Biochemist: A tryptophan sits on a helix of our target, an O-methyltransferase from Bacteroidota, right beside the CDR3 loop of a designed nanobody.

The target sequence is: MSTLSDVIEKFCLVNSSPSGDVLKAVYRDTWVNVMYPQMVTNELQGRLLSMISMLVKPQRILETGTFTGYGTICLSAGLSADGRITTIEKNAELETRIRRNIELAGLTEKTELLLGDAKEILQQNFSEKILSFDIIYIDADKENYPAYLNLCWPLLKPGGVLMADNVFWGGKMLEENPKPTKETVGVRLFLTDAAALPWQSRTIIPVGDGLFFGIKSIND

The starting nanobody is: QVQLVESGGALVQPGGSLRLSCAASGRTSSIGIMRWYRQAPGKEREWVAYINTATGDTLYEDSVKGRFTISRDDARNTVYLQMNSLKPEDTAVYYCAALVVSLTSLETYWGQGTQVTVSS

The two are predicted to dock like this:
């Protein structure tokens, strides 16, 4: 999904560094062979995620919502030599495809894929990982975005980056609706909760379906 | 560490008005957000209104917009929900919630609820 016109987005992509053969292959494979392929990370957004990763040079990345691994590969672009990315995917049927795409990207030794519900996994397995992640990317089920913010915020290092995809939710965030979907409500509550957190800076970037981007304060 | 006490729930006729109060005590300086939720019999708890304690920004669930107003008295650490033009479908237990924030935590504290009944 994208908030930019097709003409503007293509102009931006033509003027971007190429994503490379691996990302092109993963993107094409997703569109050709996977159900609901429009869930794949927007290509221009992918370029931005990679550049943010390159600037941060993260040791640890956490992603909720792997899908086919396109976003995972983009986020890994700046991983330090010993860096690792942990990514969580609910749909176990995607496991083989994700691992193949990660292997194609040369990321097998740097990636921990966890299969299951991201909310449950974060609740049960991450209590000892406070202030451990340099980048957190929220891209799982939208109704649970407030829960992901709650669970992920303590895990993010001071000065670390938190991003969330789909914060326009296809434009539904800009509409009045007397019966909003639970996904729309989830994204609204995420944004209102996020506004109360101690950020050094935060914004929404109008790329893809809207990208929340925040840098956590270094001091209280 | 934060305690919330709701009050003001009552039986009112359709078209009537009611003001709910939520008094916060304890470590209230860390409260970033105050919210009202409601839960009707047999239904899931749903968000109703929101106020950011630092900016004063408010947001309302669409079905109550224009009828309900959330406000805060900073000096008393109390949040209010003014409910006007009440309808039978507004019947619910109303809960106050506080979002307490720091660099290492984001926790929600809940009150015990106050019953609002709109019926003739």
């Amino acid at each position: 999904m994208s908030t930019l016109s097709d003409v503007i987005e293509k102009f931006c992509l033509v003027n971007s560094s190429p994503s490379g053969d691996v990302l092109k292959a993963v993107y094409r494979d997703t569109w050709v062979n996977v159900m609901y392929p429009q869930m794949v990370t927007n290509e221009l957004q992918g370029r931005l995620l990679s550049m943010i990763s390159m600037l941060v040079k993260p040791q640890r990345i956490l992603e909720t919502g792997t899908f086919t691994g396109y976003g995972t590969i983009c986020l890994s672009a700046g991983l330090s030599a010993d860096g690792r990315i942990t990514t969580i995917e609910k749909n176990a049927e995607l496991e083989t495809r994700i691992r193949r795409n990660i292997e194609l990207a040369g990321l097998t030794e740097k990636t921990e894929l966890l299969l299951g519900d991201a909310k449950e996994i974060l609740q049960q397995n991450f209590s000892e990982k406070i202030l451990s992640f340099d980048i957190i990317y929220i891209d799982a089920d939208k109704e649970n975005y407030p829960a992901y913010l709650n669970l992920c915020w303590p895990l993010l290092k001071p000065g670390g980056v938190l991003m969330a995809d789909n914060v326009f939710w296809g434009g539904k965030m800009l509409e009045e609706n007397p019966k909003p979907t639970k996904e729309t409500v989830g994204v609204r509550l995420f944004l209102t909760d996020a506004a109360a957190l101690p950020w050094q800076s935060r914004t929404i970037i109008p790329v893809g379906d809207g990208l929340f981007f925040g840098i956590k304060s270094i001091n209280d | 560490q934060v305690q919330l006490v709701e009050s003001g729930g009552a039986l009112v006729q359709p078209g009537g008005s009611l003001r709910l109060s939520c008094a916060a005590s304890g470590r209230t300086s860390s409260i970033g957000i105050m919210r009202w939720y409601r839960q009707a019999p047999g239904k899931e708890r749903e968000w109703v209104a929101y106020i950011n304690t630092a900016t004063g920004d408010t947001l309302y669930e669409d079905s109550v917009k224009g009828r309900f107003t959330i406000s805060r008295d900073d000096a008393r650490n109390t949040v209010y929900l003014q409910m006007n033009s009440l309808k039978p479908e507004d019947t619910a237990v109303y809960y106050c919630a506080a979002l307490v924030v720091s660099l290492t935590s984001l926790e929600t504290y809940w009150g015990q609820g106050t019953q609002v009944t709109v019926s003739s």

How do they meet?

Structural biologist: Every structure and binding outcome here is computed, not measured. Numbering runs sequentially along each chain; residues we mention above 120 are the target's, and the rest are the nanobody's. That tryptophan, Trp153, hydrogen-bonds to the CDR3 backbone. CDR1 and CDR2 face a neighbouring helix, where Arg35 forms a salt bridge with Asp193.

Biochemist: With that as the working design, what do Arg35Leu, Leu99Tyr and Leu103Val do?

Structural biologist: The mutant comes out far behind in the prediction and is dropped. Originally, Arg35 pairs with Asp193 and hydrogen-bonds to Thr192, Leu99 rests on Asp193, and Leu103 lies along the target's C-terminal tail. Leucine cannot supply arginine's polar bonds, which may matter, but the mutant cannot be placed reliably, so its contacts are unknown.

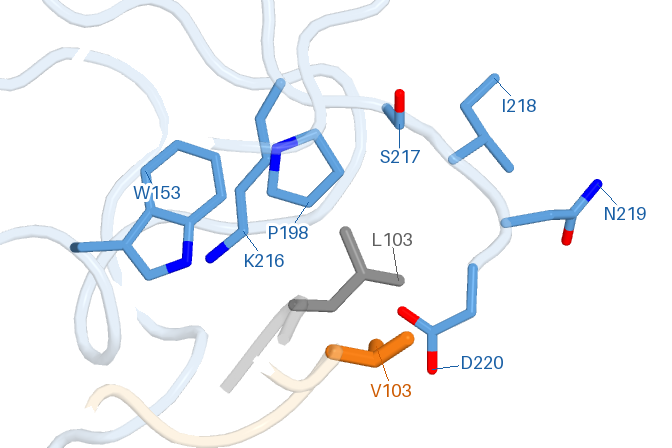
Leu103Val laid onto the earlier pose near Trp153, Pro198 and Lys216, with the old side chain gray, the new one orange and target residues blue. Only one of the repeated predictions is pictured each time, with dashes for its possible hydrogen bonds; a bond that most other predictions lack is treated as absent in the text.

Biochemist: What about Ser105Tyr and Leu106Ala in CDR3?

Structural biologist: Predicted affinity rises, and both replacements enter the working design. Leu106 contacts Leu149, Asn150 and Leu197, whereas alanine sits against Asn150 and Trp153, giving up a backbone hydrogen bond to Asn150. Position 105 only grazes Trp153 and Pro154 either way. Elsewhere, Leu59 gains contact with Arg188. A small residue at 106 may let the loop settle better, though either replacement could be responsible.

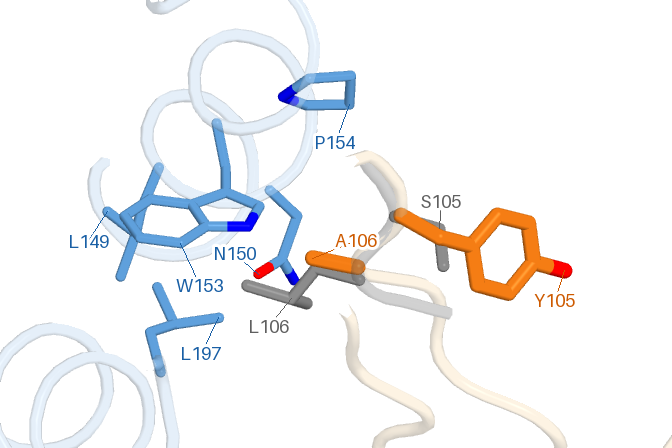
Leu106Ala and Ser105Tyr beside the target's Asn150, Trp153 and Pro154.

Biochemist: And Gly32Glu, Tyr50Phe and Leu99Tyr?

Structural biologist: Together they are expected to reduce affinity sharply. Glu32 only brushes Ala196, as glycine does, and Phe50 keeps tyrosine's contact with Thr192. Tyr99 reaches beyond Asp193 to Ala196 and hydrogen-bonds to Asn150, but the framework's Glu44 loses its salt bridge to Lys182. Perhaps accommodating the ring shifts the whole nanobody.

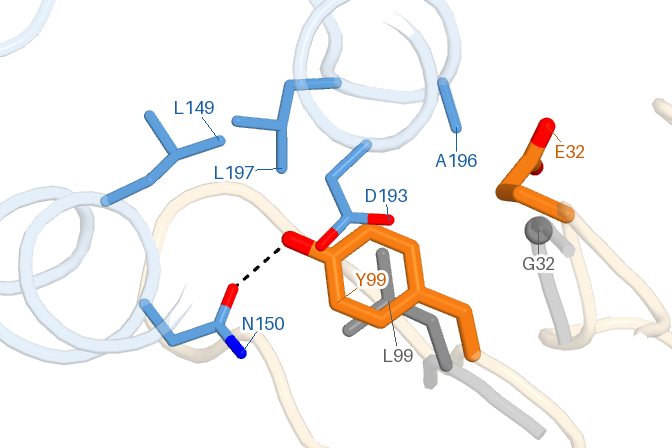
Leu99Tyr and Gly32Glu with the target's Asn150, Asp193 and Ala196.

Biochemist: How do Ile33Val and Leu103Arg fare?

Structural biologist: The pair is predicted to be harmless but no improvement, so it is not kept. Valine loosens isoleucine's packing against Asp193 and Ala196. Arg103 trades most of leucine's broad contact with the tail for a salt bridge to Asp220 and a backbone hydrogen bond to Trp153. Gains and losses may cancel.

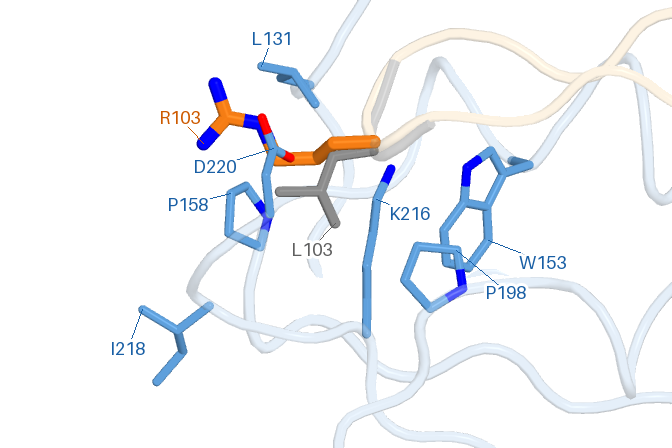
Leu103Arg among the target's Trp153, Lys216 and Asp220.

Biochemist: What happens with Ile33Thr, Thr104Ser and Ala106Leu?

Structural biologist: Predicted affinity falls steeply. Thr33 hardly reaches the helix that isoleucine leans on, and Ser104, lacking threonine's methyl group, loses Leu131. Leu106 regains Leu149 and Leu197 but leaves Trp153. Arg35 also loses Leu189 and Thr192, and the Glu44 salt bridge breaks, suggesting a disturbance well beyond the replaced residues.

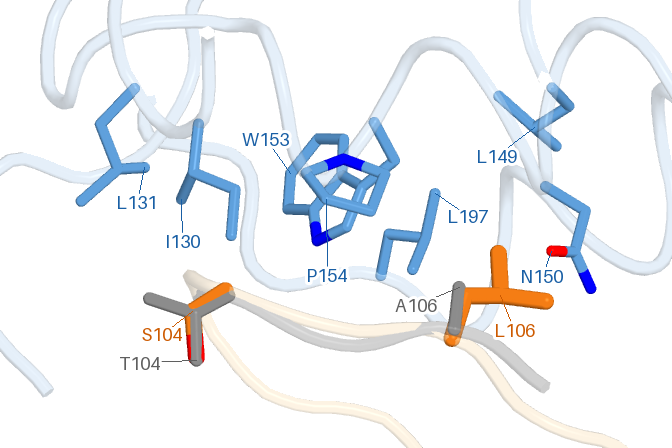
Ala106Leu and Thr104Ser near the target's Leu131, Asn150 and Trp153.

Biochemist: Suppose we take Gly32Val, Arg35Lys and Leu103Met.

Structural biologist: That mutant comes out ahead in the prediction and becomes the working design. Val32 gives Ala196 a nonpolar partner where glycine offers almost nothing. Lys35 keeps the Asp193 salt bridge without arginine's contacts to Leu189 and Thr192. Flexible Met103 holds Lys216 and Asp220 and reaches Pro158, leaving Pro198, Ser217 and Asn219. Elsewhere, Val101 meets Trp153, Tyr50 hydrogen-bonds to the Thr192 backbone, and Thr108 to Asn150. The credit belongs to the three replacements as a set.

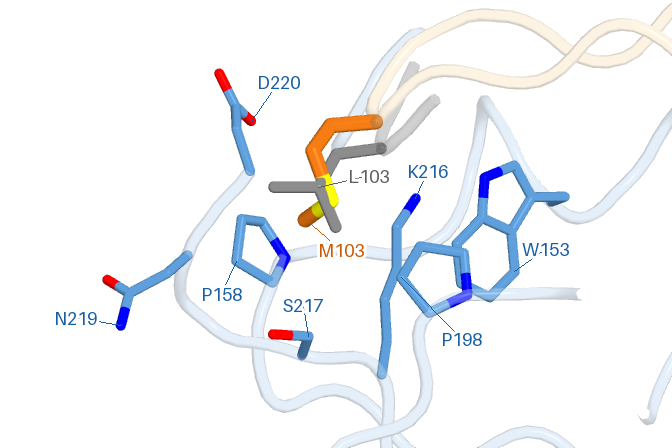
Leu103Met with the target's Pro158, Lys216 and Asp220.

Biochemist: What of Leu99Phe with Tyr105Asp?

Structural biologist: It is far inferior by the score. Phe99 adds Leu197 to leucine's contact with Asp193, while Asp105 stays as peripheral as tyrosine. However, Val101 leaves Trp153 and Thr108 loses its bond to Asn150. An aromatic ring at 99 may displace the rest of CDR3, although the new negative charge could also contribute.

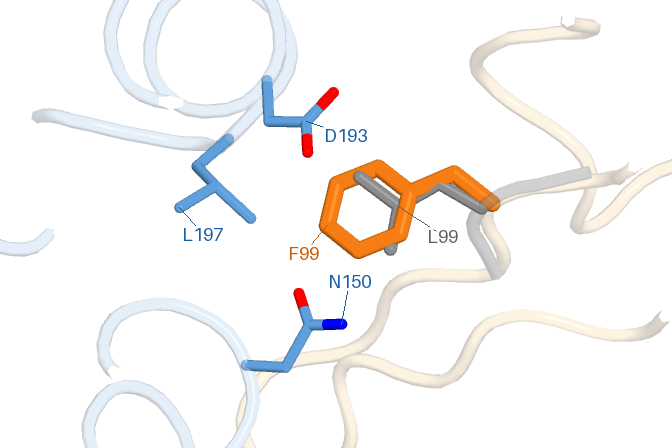
Leu99Phe beside the target's Asn150, Asp193 and Leu197.

Biochemist: And Ile33Thr, Met103Leu and Ala106Ile?

Structural biologist: The combination is predicted to be harmful. Thr33 withdraws from Asp193 and Ala196, and Leu103 exchanges Pro158 and Asp220 for Asn219. Ile106 adds Leu149 and Leu197 to alanine's partners, yet Val101 again loses Trp153, and Thr108 loses Asn150. Extra bulk at one position seems to cost contacts along the loop.

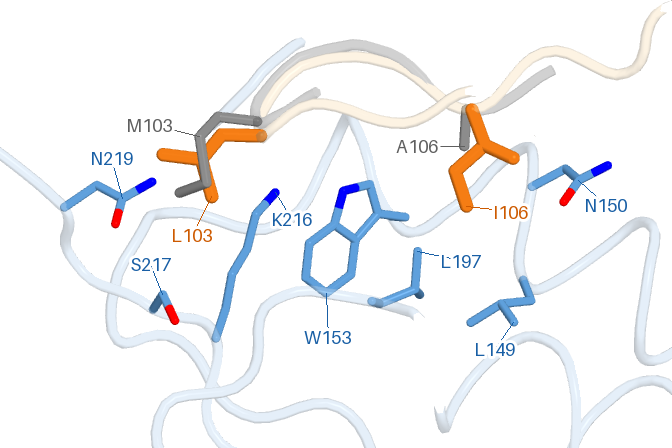
Met103Leu and Ala106Ile near the target's Leu149, Trp153 and Lys216.

Biochemist: Where do Leu59Gln and Thr104Phe land?

Structural biologist: Far behind in the prediction. In CDR2, Leu59 lies against Arg188, which polar glutamine only skims. Thr104 touches both Ile130 and Leu131, while phenylalanine keeps just Leu131, so the ring may fit this target loop poorly. Tyr50's hydrogen bond to Thr192 also disappears.

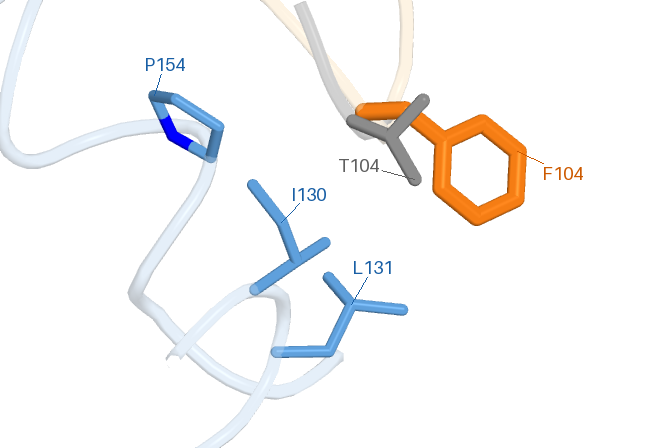
Thr104Phe with the target's Ile130, Leu131 and Pro154.

Biochemist: What follows from Asn52Leu, Met103Thr and Ala106Val?

Structural biologist: A large fall in predicted affinity. Leu52 makes firmer contact with Ala195 than asparagine does, and Val106 keeps alanine's partners. Thr103 retains the backbone bond to Lys216 but none of methionine's packing, probably because it is too short. The Tyr50 and Thr108 hydrogen bonds go too, as does Val101's contact with Trp153.

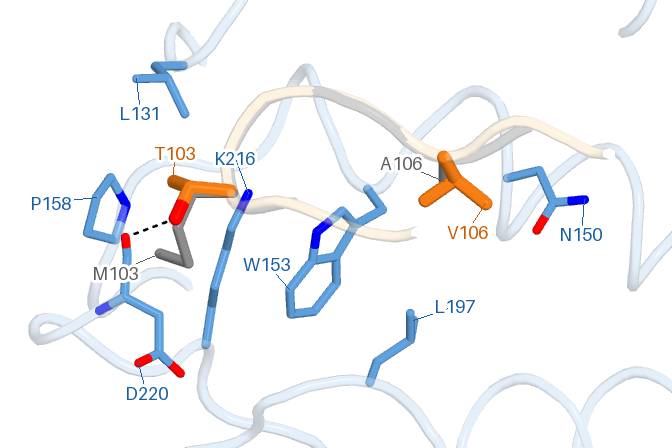
Met103Thr and Ala106Val among the target's Trp153, Pro158 and Lys216.

Biochemist: How about Leu59Val, Val101Thr and Thr104Ser?

Structural biologist: They are expected to reduce affinity. Position 59 moves from Arg188 to Thr192, Thr101 keeps Leu197 but loses Trp153, and Ser104 keeps Leu131 but loses Ile130. Ala106 also slips from Trp153 to Pro154. Poorer nonpolar cover for the tryptophan is one plausible cause.

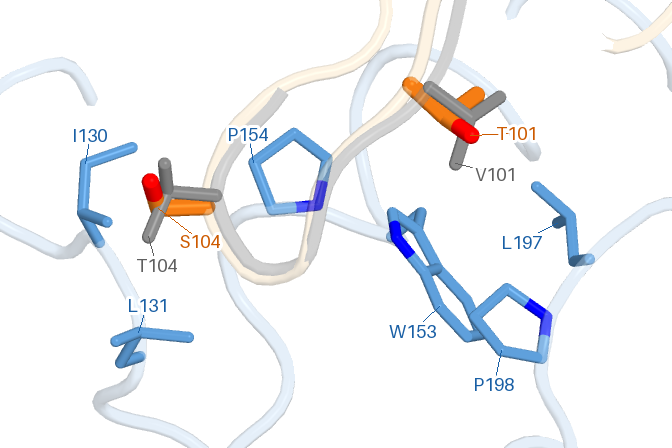
Thr104Ser and Val101Thr near the target's Leu131, Trp153 and Leu197.

Biochemist: What do Ile33Val and Thr53Val do?

Structural biologist: They are predicted to be helpful, and both join the working design. Val33 only grazes Asp193 and Ala196, where isoleucine packs, and position 53 in CDR2 has no persistent target contact before or after. The contacts do not explain this gain.

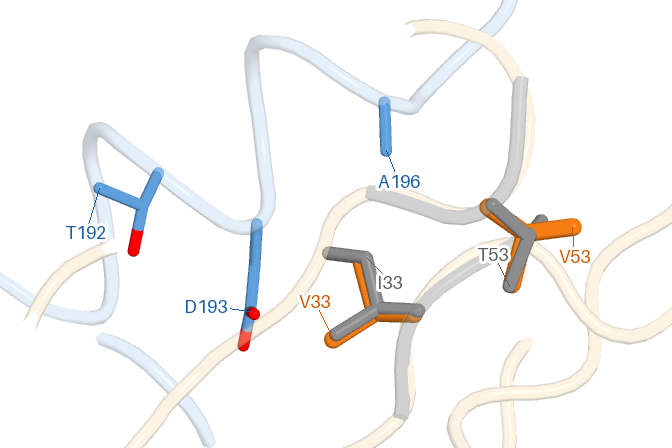
Ile33Val and Thr53Val with the target's Thr192, Asp193 and Ala196.

Biochemist: And Leu59Asp with Tyr105Arg?

Structural biologist: Predicted affinity falls. Asp59 swaps leucine's packing on Arg188 for a salt bridge, and Arg105 remains at the margin, like tyrosine. Arg188 also bonds to Asp62 and the Tyr60 backbone, but now lies near the positive Lys65. That repulsion, or the cost of stripping water from the charges, may outweigh the new bonds.

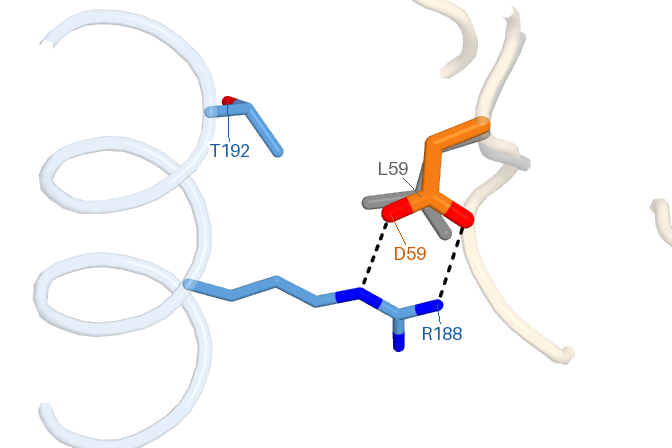
Leu59Asp beside the target's Arg188 and Thr192.

Biochemist: How does Met103Leu with Thr104Phe compare?

Structural biologist: By the score, it is far inferior. Leu103 picks up Asn219 but loses Pro158 and a backbone hydrogen bond to Asp220. Phe104 again gives up Ile130, and the framework's Trp47 leaves Val185. Both replacements also appear in earlier losing mutants, but neither is tested alone.

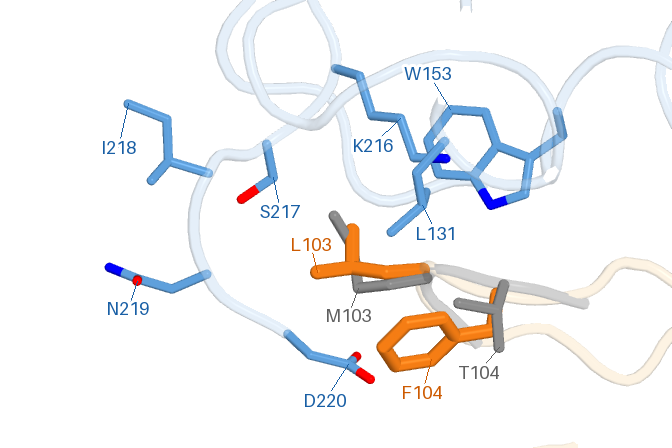
Met103Leu and Thr104Phe near the target's Leu131, Lys216 and Asp220.

Biochemist: What about Tyr50Arg and Thr104Ala?

Structural biologist: This mutant comes out behind in the prediction. Arg50 still lies against Thr192 but lacks tyrosine's hydrogen bond to its backbone. Ala104 holds Leu131 and seems too small to reach Ile130, and Trp47 again loses Val185. Either replacement could account for the decline.

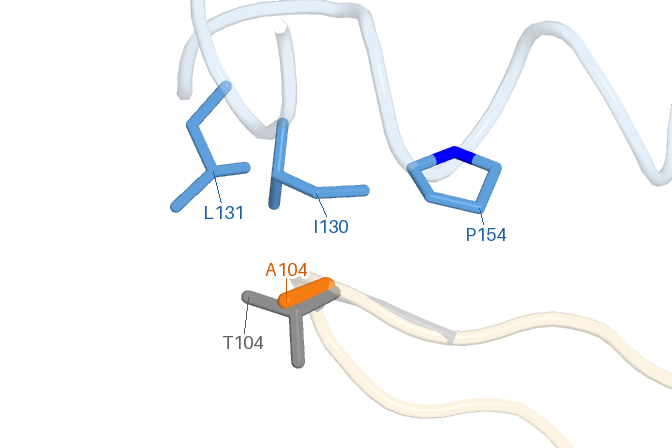
Thr104Ala with the target's Ile130, Leu131 and Pro154.

Biochemist: Suppose the replacements are Lys35Arg, Thr104Ser and Glu107Tyr.

Structural biologist: That set is predicted to be harmful. Arg35 preserves the Asp193 salt bridge and adds Leu189, while Tyr107 loses glutamate's faint touch on Asn150. The clearest loss is Ser104's contact with Ile130, which fits a role for threonine's methyl group without proving it.

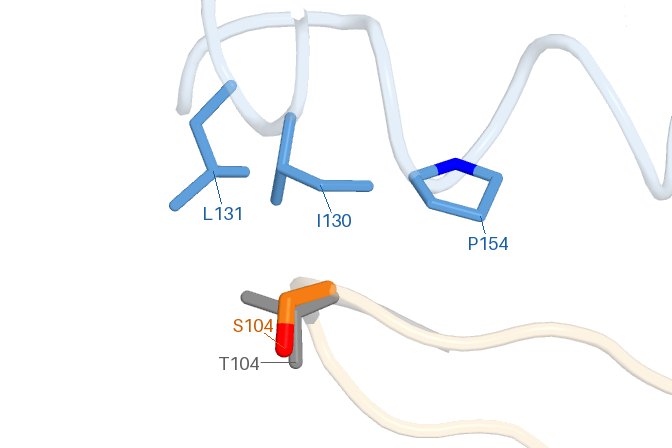
Thr104Ser beside the target's Ile130, Leu131 and Pro154.

Biochemist: And Tyr105Ser with Ala106Leu, restoring the starting residues?

Structural biologist: The reversal is expected to reduce affinity. Ser105 is as marginal as tyrosine. Leu106 adds Leu149 and Leu197, but Thr108 loses Asn150 and Trp47 loses Val185. The predictions thus prefer tyrosine and alanine as a pair in two backgrounds, perhaps because alanine lets the surrounding residues sit better.

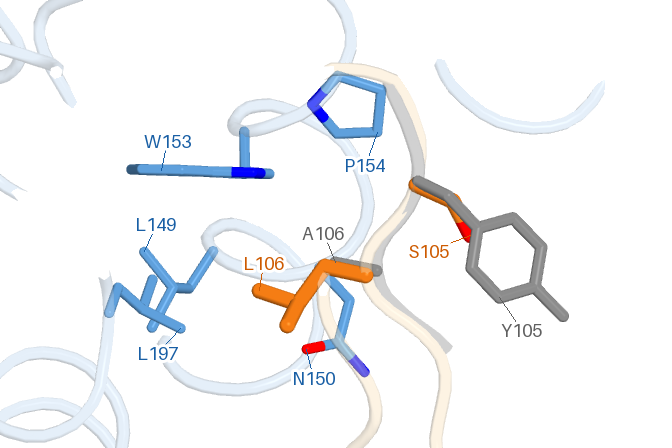
Ala106Leu and Tyr105Ser among the target's Leu149, Asn150, Trp153 and Leu197.

Biochemist: What happens with Asn52Phe and Thr104Ile?

Structural biologist: Predicted affinity falls sharply, so the working design stands. Phe52 rests on Ala195 and Ala196, which asparagine scarcely reaches, and Ile104 keeps both of threonine's partners. Val101 loses Trp153, possibly displaced by the added bulk, but the contacts explain little of so large a drop.

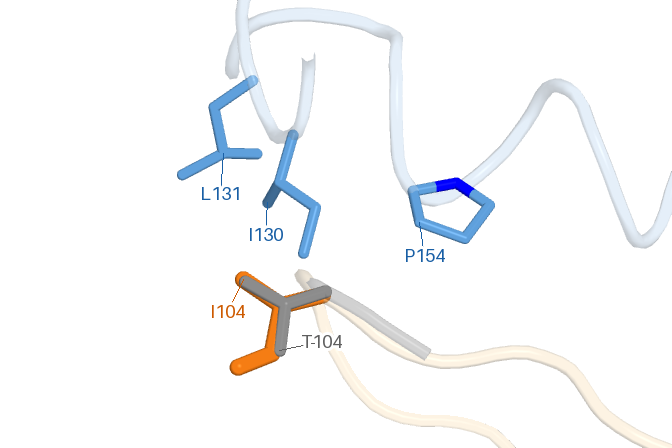
Thr104Ile with the target's Ile130, Leu131 and Pro154.

Biochemist: Which design is best overall?

Structural biologist: The one carrying Gly32Val, Ile33Val, Arg35Lys, Thr53Val, Leu103Met, Ser105Tyr and Leu106Ala. It comes out far ahead of the start in the prediction, with a confidently modelled interface.

Its sequence is: QVQLVESGGALVQPGGSLRLSCAASGRTSSIVVMKWYRQAPGKEREWVAYINVATGDTLYEDSVKGRFTISRDDARNTVYLQMNSLKPEDTAVYYCAALVVSMTYAETYWGQGTQVTVSS

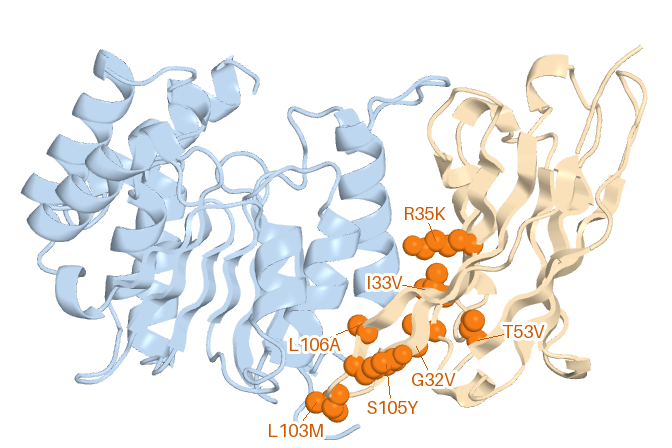
The whole final complex, with the target pale blue, the nanobody pale orange and side chains that differ from the start as orange spheres.

Biochemist: So what does this target want from a binder?

Structural biologist: The predictions favor compact CDR3 side chains around Trp153, with Val101 and Ala106 against the tryptophan, Thr104 spanning Ile130 and Leu131, and Thr108 bonding to Asn150. At 103 they favor a long, flexible residue: methionine reaches both Pro158 and the tail, and arginine appears tolerated.

Along the neighbouring helix, they favor a positive charge at 35 for Asp193, a small nonpolar residue at 32 for Ala196, tyrosine at 50 for Thr192, and leucines at 59 and 99. The framework adds Trp47's packing and salt bridges from Glu44 to Lys182 and Lys65 to Glu176, though no mutant varies these positions.

They disfavor aromatic rings at 99, larger residues at 106, threonine at 33, short side chains at 103, and every replacement tried at 59 and 104. Because replacements always come in groups, each preference is an inference. Across them, a new local contact is seldom predicted to pay when established contacts elsewhere are lost.